# Matching a helical minibinder to the surface of ComJ

A surface that mixes polar and nonpolar groups poses a problem of compensation: covering its nonpolar patches is favorable, but polar groups stripped of water need new partners. Competence protein J (ComJ) from Paenibacillus presented such a surface, built from loops, strands and short helices, to a 76-residue minibinder. All structures and binding outcomes here were computed, and none was tested by experiment.

Target sequence, possibly a single domain: MQHTKMTQEVDLTISHHQIQVRSRDFDEDLCQWGETNIKQGVVIHPGYLTFDPIPDDAFGAWVKLALKEAFIEDPNAQRRMVVPFDVLDPGKLELLSVMSHAAIELPLQAGRYALYFEICEDEEVYYRLTFVHEGERVLARYLMDDEWGGQAGEALTLGYC

Starting binder: QKLTVEEFAEILKEFDIEIRYAYADFTEDDIDEIFKELEKLIEKVDVSDEFKKEIKSQFKHSLQSDWYKALVKKER

This is the structural model for those sequences.
């Protein structure tokens, strides 16, 4: 029953190598990319995440959102990472790229989540963002080896770096 | 006159394609000049003044990030 909206699909116009998930208002200090952030493909702040979508031609792609009790891997994933995500204000939950904003309609409550980000390709590139409620803060890390330098189990550095 | 969000996104797509492999040759002044031209386009978009401020700030940082990524690739 999709009226509960445990899944959501967004045709996101992606520009300038940014897919953002936030639960607060815009803050330009939270979307800065340092050298390590660029190499690792993500900027991680409480309630404010920015992912590098990586494929250069992904100016429009489906982003598949889900709230689940347990993470289920996409077999088409080319990159997979998990990061901590704090829902600070459920009323400000958004998926966005620079020009394209979509309210996240999943029934996320204020609290701590593990957010799994996957870069996937079947016929075309698509992205998955899976939220799993967690009582403890997850270690930000890659979950698979990839062609962009990700190594399964390797930690991702939090904050601007 | 005024641009829709969708029309502006298409302009940005074409602009990004045209300059993507020239980034490594750009100076910081070139990036600033590009941003000044984009600011003029953003003022034409049919959205609130507050949203325009957000767009401008995000584009400024996005251009700088893309420029840094190109410089990192060049040094490899």
């Amino acid at each position: 029953m999709q009226h509960t909206k445990m899944t959501q699909e967004v045709d996101l116009t992606i520009s300038h190598h940014q897919i953002q998930v936030r639960s607060r208002d815009f803050d330009e200090d939270l979307c800065q990319w340092g050298e390590t952030n660029i190499k690792q493909g993500v900027v991680i702040h409480p309630g404010y995440l920015t992912f590098d979508p990586i494929p250069d031609d992904a100016f429009g792609a489906w982003v598949k959102l889900a709230l689940k009790e347990a993470f289920i891997e996409d077999p088409n994933a080319q990159r997979r990472m998990v990061v901590p995500f704090d829902v600070l204000d459920p009323g400000k939950l958004e998926l966005l790229s620079v020009m394209s904003h979509a309210a996240i309609e999943l029934p996320l409550q204020a609290g701590r989540y593990a957010l799994y980000f996957e870069i996937c390709e079947d016929e075309e590139v698509y992205y998955r963002l899976t939220f799993v409620h967690e009582g403890e803060r997850v270690l930000a890390r890659y979950l698979m080896d990839d062609e962009w330098g990700g190594q399964a189990g390797e930690a991702l550095t939090l904050g601007y770096c | 006159q005024k641009l829709t969000v969708e029309e502006f996104a298409e302009i940005l797509k074409e602009f990004d394609i045209e300059i993507r492999y020239a980034y490594a040759d750009f100076t910081e002044d070139d990036i600033d000049e590009i941003f000044k031209e984009l600011e003029k386009l953003i003022e034409k978009v049919d959205v609130s003044d507050e949203f325009k401020k957000e767009i401008k700030s995000q584009f400024k940082h996005s251009l700088q990030s893309d420029w840094y990524k190109a410089l990192v690739k060049k040094e490899r």

The starting binder, which had no reliably modelled binding mode, served as the first lead.

## 1. F51W/F59P

Predicted affinity following F51W/F59P decreased relative to the current lead. Both positions lay in binder helix 3, which proline could have disrupted, but neither design docked convincingly enough for contacts to explain the result.

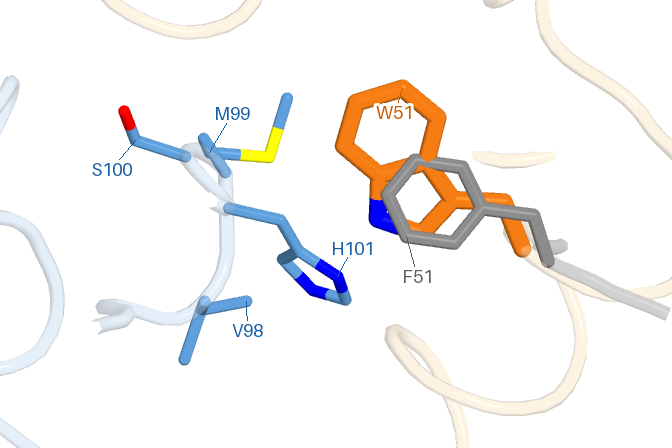
F51W near target V98, M99, S100 and H101, with the old side chain gray, the new one orange and target residues blue. Each close-up shows one of several predicted models, with close polar atoms joined by dashes; the description keeps to bonds found in a majority of the models.

## 2. K13M/D66T

K13M/D66T left the binder's predicted grip about as it was. Removing a charge from each of helices 1 and 3 still produced no dependable placement, and the starting design remained the lead.

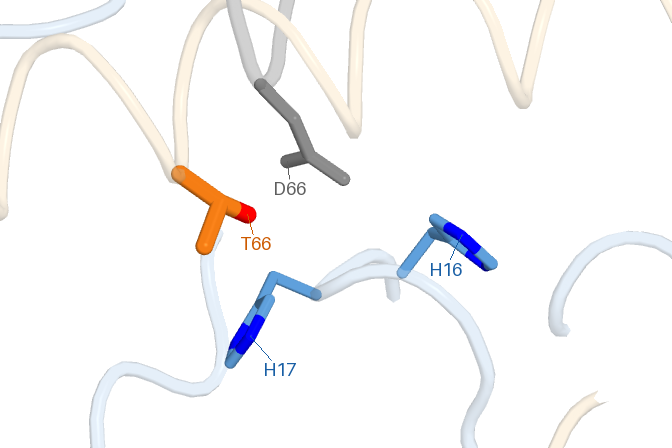
D66T beside target H16 and H17.

## 3. A9V/S65A/D66Q

With A9V/S65A/D66Q, the complex was predicted to be more stable, and a defined interface emerged. Binder A65 rested against target W33, Q66 lay along target H16 and H17 while hydrogen-bonding to H17, and V9 grazed target T13. A methyl group plausibly suited the tryptophan, and a long neutral amide the histidines, although the contributions could not be separated. This candidate became the lead.

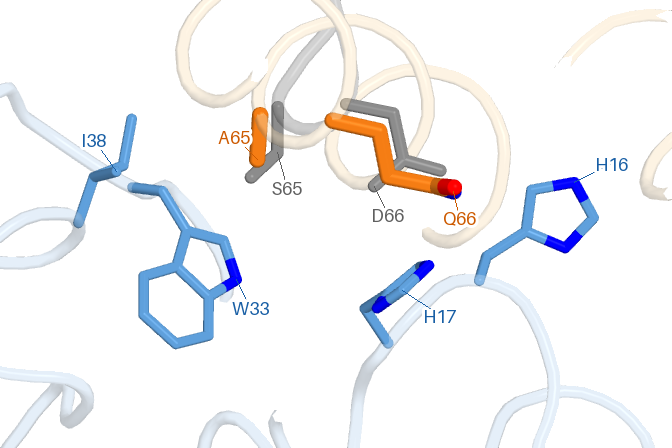
D66Q and S65A with target H16, H17, W33 and I38.

## 4. H61Y/Y68R

Predicted binding with H61Y/Y68R went up. In helix 3, Y61 preserved the histidine's hydrogen bond to target E28 and its contact with Q32, trading contact with C31 for packing against E28. R68 covered target I38, as the tyrosine had, and added a hydrogen bond to the W33 backbone. Arginine seemed apt because it combines a nonpolar stem with a donor tip. Both mutations were carried forward.

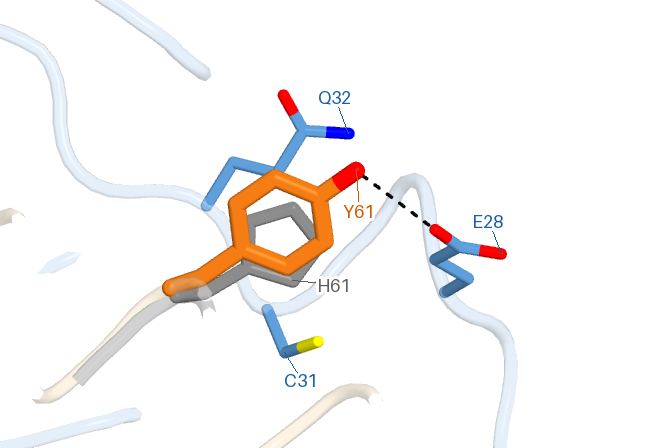
H61Y with target E28, C31 and Q32.

## 5. I55F/S62F

The prediction for I55F/S62F was that binding was sharply down. F55 retained contact with target V98 and M99. F62, however, gave up the serine's hydrogen bond to the target H16 backbone and engaged Q18, Q20 and V98, while binder Q58 lost its bonds to Q18 and Q20. The ring probably crowded this polar region, and new helix 1 contacts did not compensate.

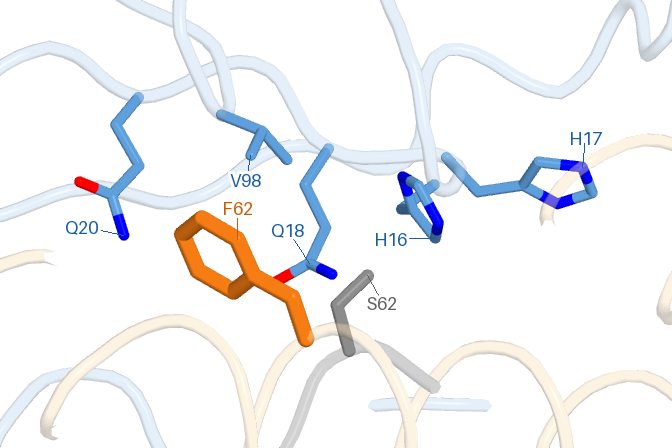
S62F with target H16, H17, Q18, Q20 and V98.

## 6. S57V/Q58H

The binder with S57V/Q58H was a weaker predicted hit than the current lead. V57 added contact with target C31, but H58 kept only a backbone-mediated bond to target Q18, losing Q20 and F26. Binder Y61 also let go of target E28. Extra nonpolar contact apparently did not repay the disturbed hydrogen bonding.

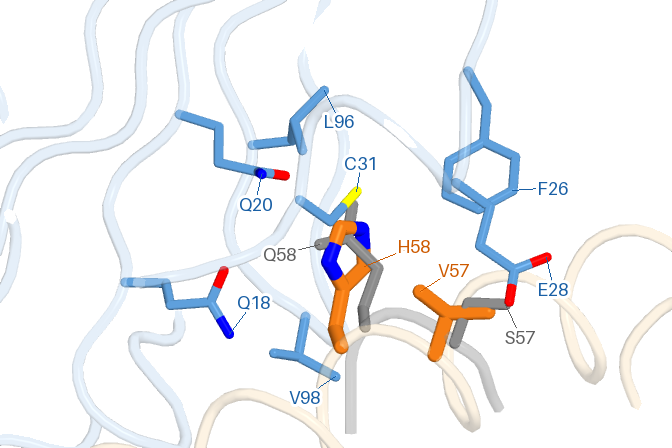
Q58H and S57V with target Q18, Q20, F26, E28, C31 and V98.

## 7. Y61R/L63F

Predicted affinity following Y61R/L63F decreased greatly. Arginine might have been expected to pair with target E28, yet R61 touched only Q32, forfeiting the tyrosine's bond and packing. F63 met target H16 just as leucine had, so position 61 was the likelier cause.

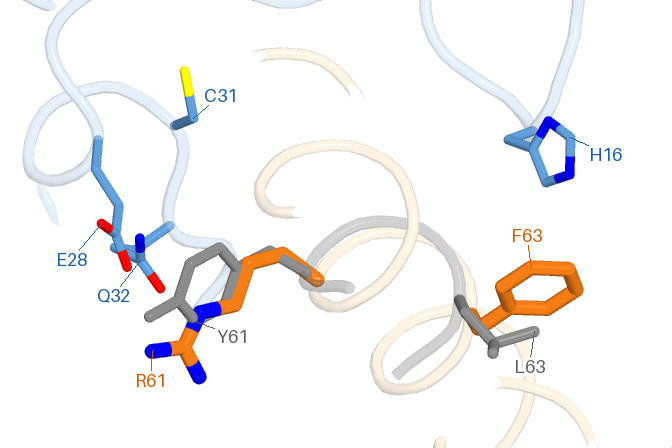
Y61R and L63F with target H16, E28, C31 and Q32.

## 8. S62H/R68S

S62H/R68S loosened the predicted grip considerably. H62 hydrogen-bonded to the backbone of target H16 and H17 and also reached Q18. S68, though, lost the bond to target W33 and only brushed I38. Shortening residue 68 or crowding at 62 could each have outweighed the added contacts.

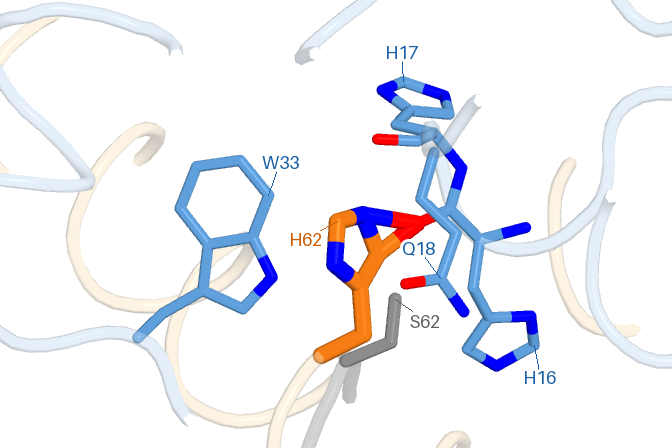
S62H with target H16, H17, Q18 and W33.

## 9. K13F/R68T

With K13F/R68T, the modelled complex was less stable. F13 lay against the target's F59, as the lysine had. T68 still touched target I38 but no longer bonded to the W33 backbone, probably for lack of reach, and binder L63 left target H16.

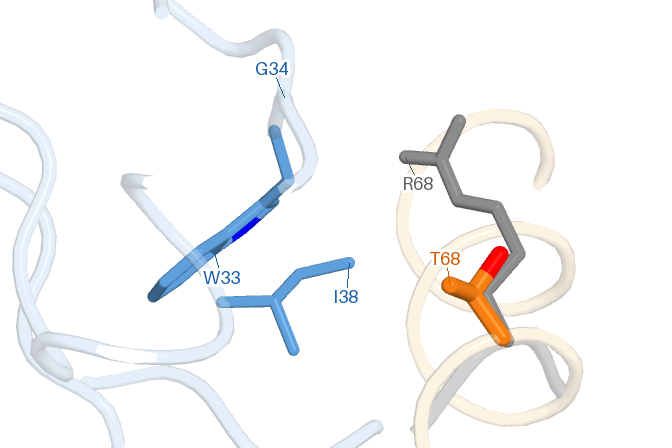
R68T with target W33, G34 and I38.

## 10. E54W/A65L

Predicted binding with E54W/A65L went down steeply, and no credible docked arrangement remained. In the lead, E54 formed a salt bridge with target R22 and touched F26, while A65 sat against target W33 and I38. Tryptophan could not supply that charge, and branched leucine may have fitted poorly; either could have been responsible.

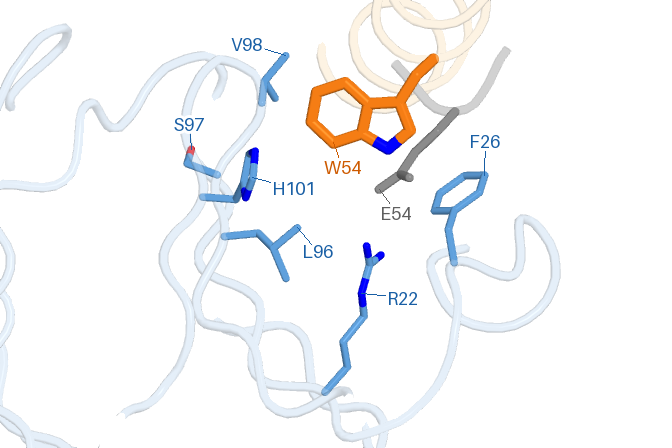
E54W with target R22, F26, L96, V98 and H101.

## 11. F51A/F59N/R68L

For F51A/F59N/R68L, computed binding was down. A51 abandoned target M99 and H101. Binder N59 gained a hydrogen bond to target H16 but left V98 and M99, which binder V5 and V9 partly offset by meeting M99. L68 covered target I38, but its hydrocarbon side chain could not bond to W33, a loss shared with the other replacements of R68.

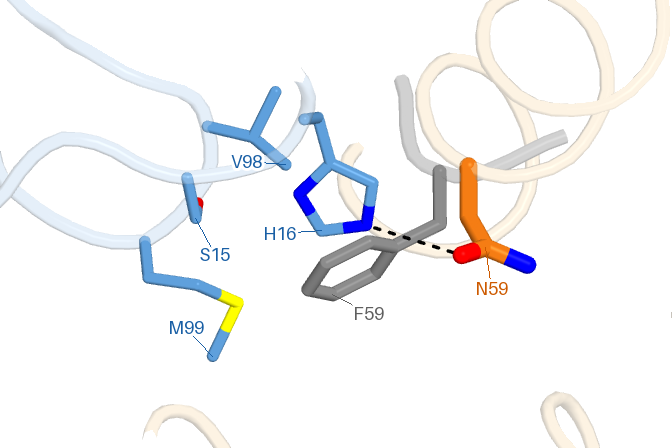
Binder F59N with target S15, H16, V98 and M99.

## 12. E10K/I55L/Q66S

The binder with E10K/I55L/Q66S was a weaker predicted hit. Position 10 stayed clear of the target. L55 kept target M99 but lost V98, and the shorter S66 touched target H17 without the glutamine's hydrogen bond or H16 contact. Binder S62 also lost its bond to H16, suggesting that helix 3 sat less snugly.

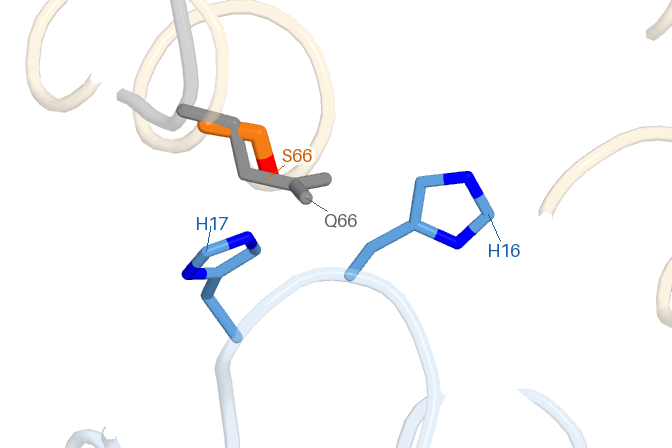
Q66S with target H16 and H17.

## 13. R20M/A65F

Predicted affinity following R20M/A65F was roughly maintained. M20 met target H16, whereas arginine had only skimmed target D57 and F59. F65 kept target W33 and I38 and extended to Q18 and D52, so position 65 could hold a ring. Hydrogen bonds were redistributed, with binder D16, S57 and Q66 gaining partners and Q58 losing target Q18. The lead was unchanged.

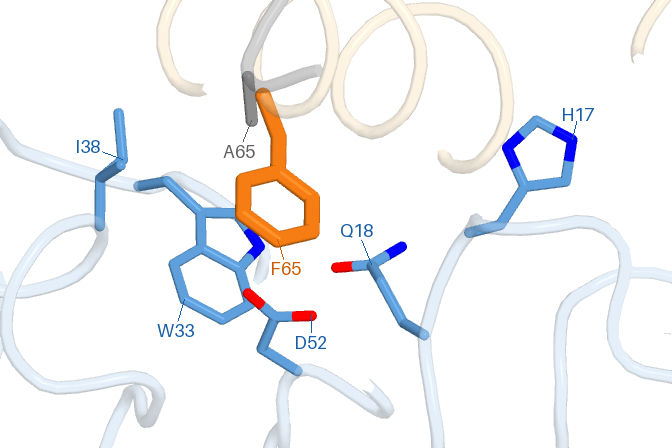
A65F with target H17, Q18, W33, I38 and D52.

## 14. A65Y/Q66H/K69I

A65Y/Q66H/K69I greatly loosened the predicted grip, leaving the binder's placement uncertain. The mutations removed Q66, which had bonded to target H17, and K69, which had touched target I38 and formed a salt bridge with D52. Since phenylalanine had been tolerated at 65, bulk alone seemed a less likely cause than the lost polar partners or tyrosine's hydroxyl.

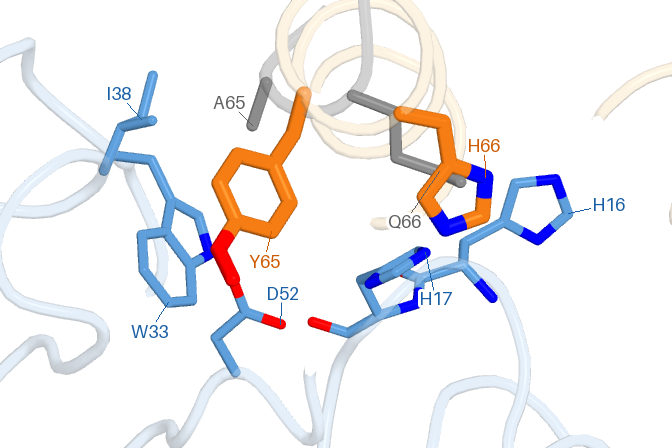
A65Y and Q66H with target H16, H17, W33, I38 and D52.

## 15. F59T/K60L

With F59T/K60L, the complex was predicted to be more stable. Binder T59 exchanged the phenylalanine's packing against target H16, V98 and M99 for a hydrogen bond to H16. Binder F51 left M99 and H101, and I55 left V98, but V5 and V9 settled against M99, and D16 bonded to target H17. The smaller residue may have let helix 1 approach. N59 had brought similar changes in a weaker candidate, but alongside F51A/R68L. Residue 60 made no lasting target contact as lysine or leucine, so contacts did not reveal its role. This candidate became the lead.

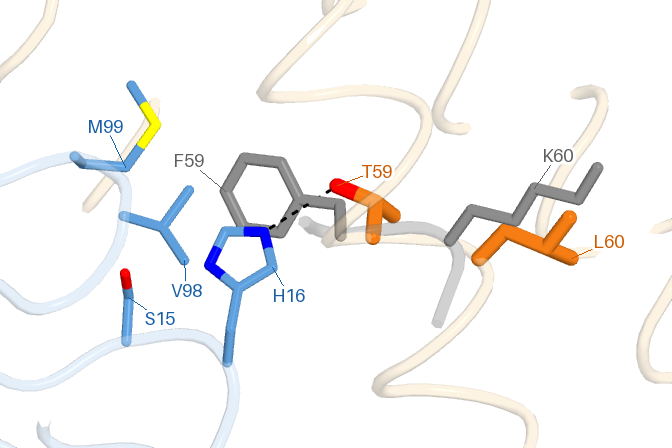
Binder F59T and K60L with target S15, H16, V98 and M99.

## 16. K13L/R20K

Predicted binding with K13L/R20K went down. In helix 1, L13 preserved contact with the target's F59. K20 formed a salt bridge with target D56 but lost the arginine's hydrogen bond to that residue's backbone. An exposed ion pair may have been worth less than the backbone bond, although K13L could also have contributed.

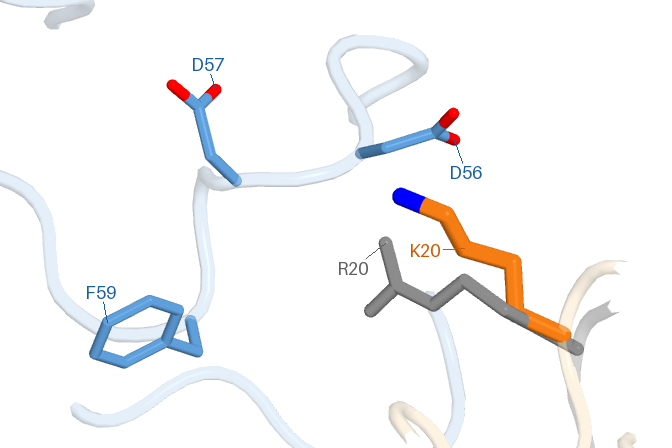
R20K with target D56, D57 and F59.

## The resulting design

Candidate 15 was the best overall, carrying A9V/F59T/K60L/H61Y/S65A/D66Q/Y68R. Its predicted binding was far better than that of the start, and its interface was modelled with confidence.

Final binder: QKLTVEEFVEILKEFDIEIRYAYADFTEDDIDEIFKELEKLIEKVDVSDEFKKEIKSQTLYSLQAQWRKALVKKER

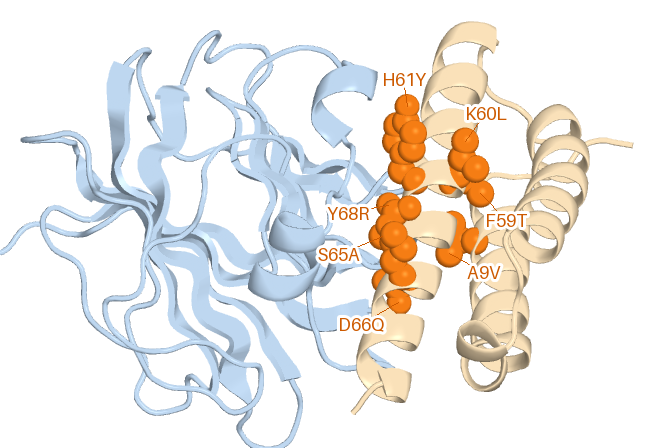
The final complex, with the target pale blue, the binder pale orange and side chains that differ from the start as orange spheres.

## What the predictions favored

Binder helix 3 carried most of the interface. The predictions favored small hydroxyl residues, T59 and S62, bonding to target H16, with Q66 beside H17. They favored Y61 against target E28, C31 and Q32, S57 bonding to E28, and Q58 against F26, C31 and V98. Alanine sufficed at 65, next to target W33 and I38. Long or charged side chains supplied polar anchors: E54 for target R22, K69 for D52, and R68 for the W33 backbone.

Helix 1 supplied nonpolar cover, with V5, F8 and V9 joining I55 of helix 3 around target M99, and K13 and I17 against the target's F59. Binder D16 and R20 bonded to target H17 and the D56 backbone, respectively.

The predictions disfavored candidates with rings at 62, arginine at 61, shorter residues at 68, or the salt-bridging residues at 54 or 69 removed. Because mutations always came in groups, these preferences remained inferences, but added bulk generally failed to make up for a lost polar partner.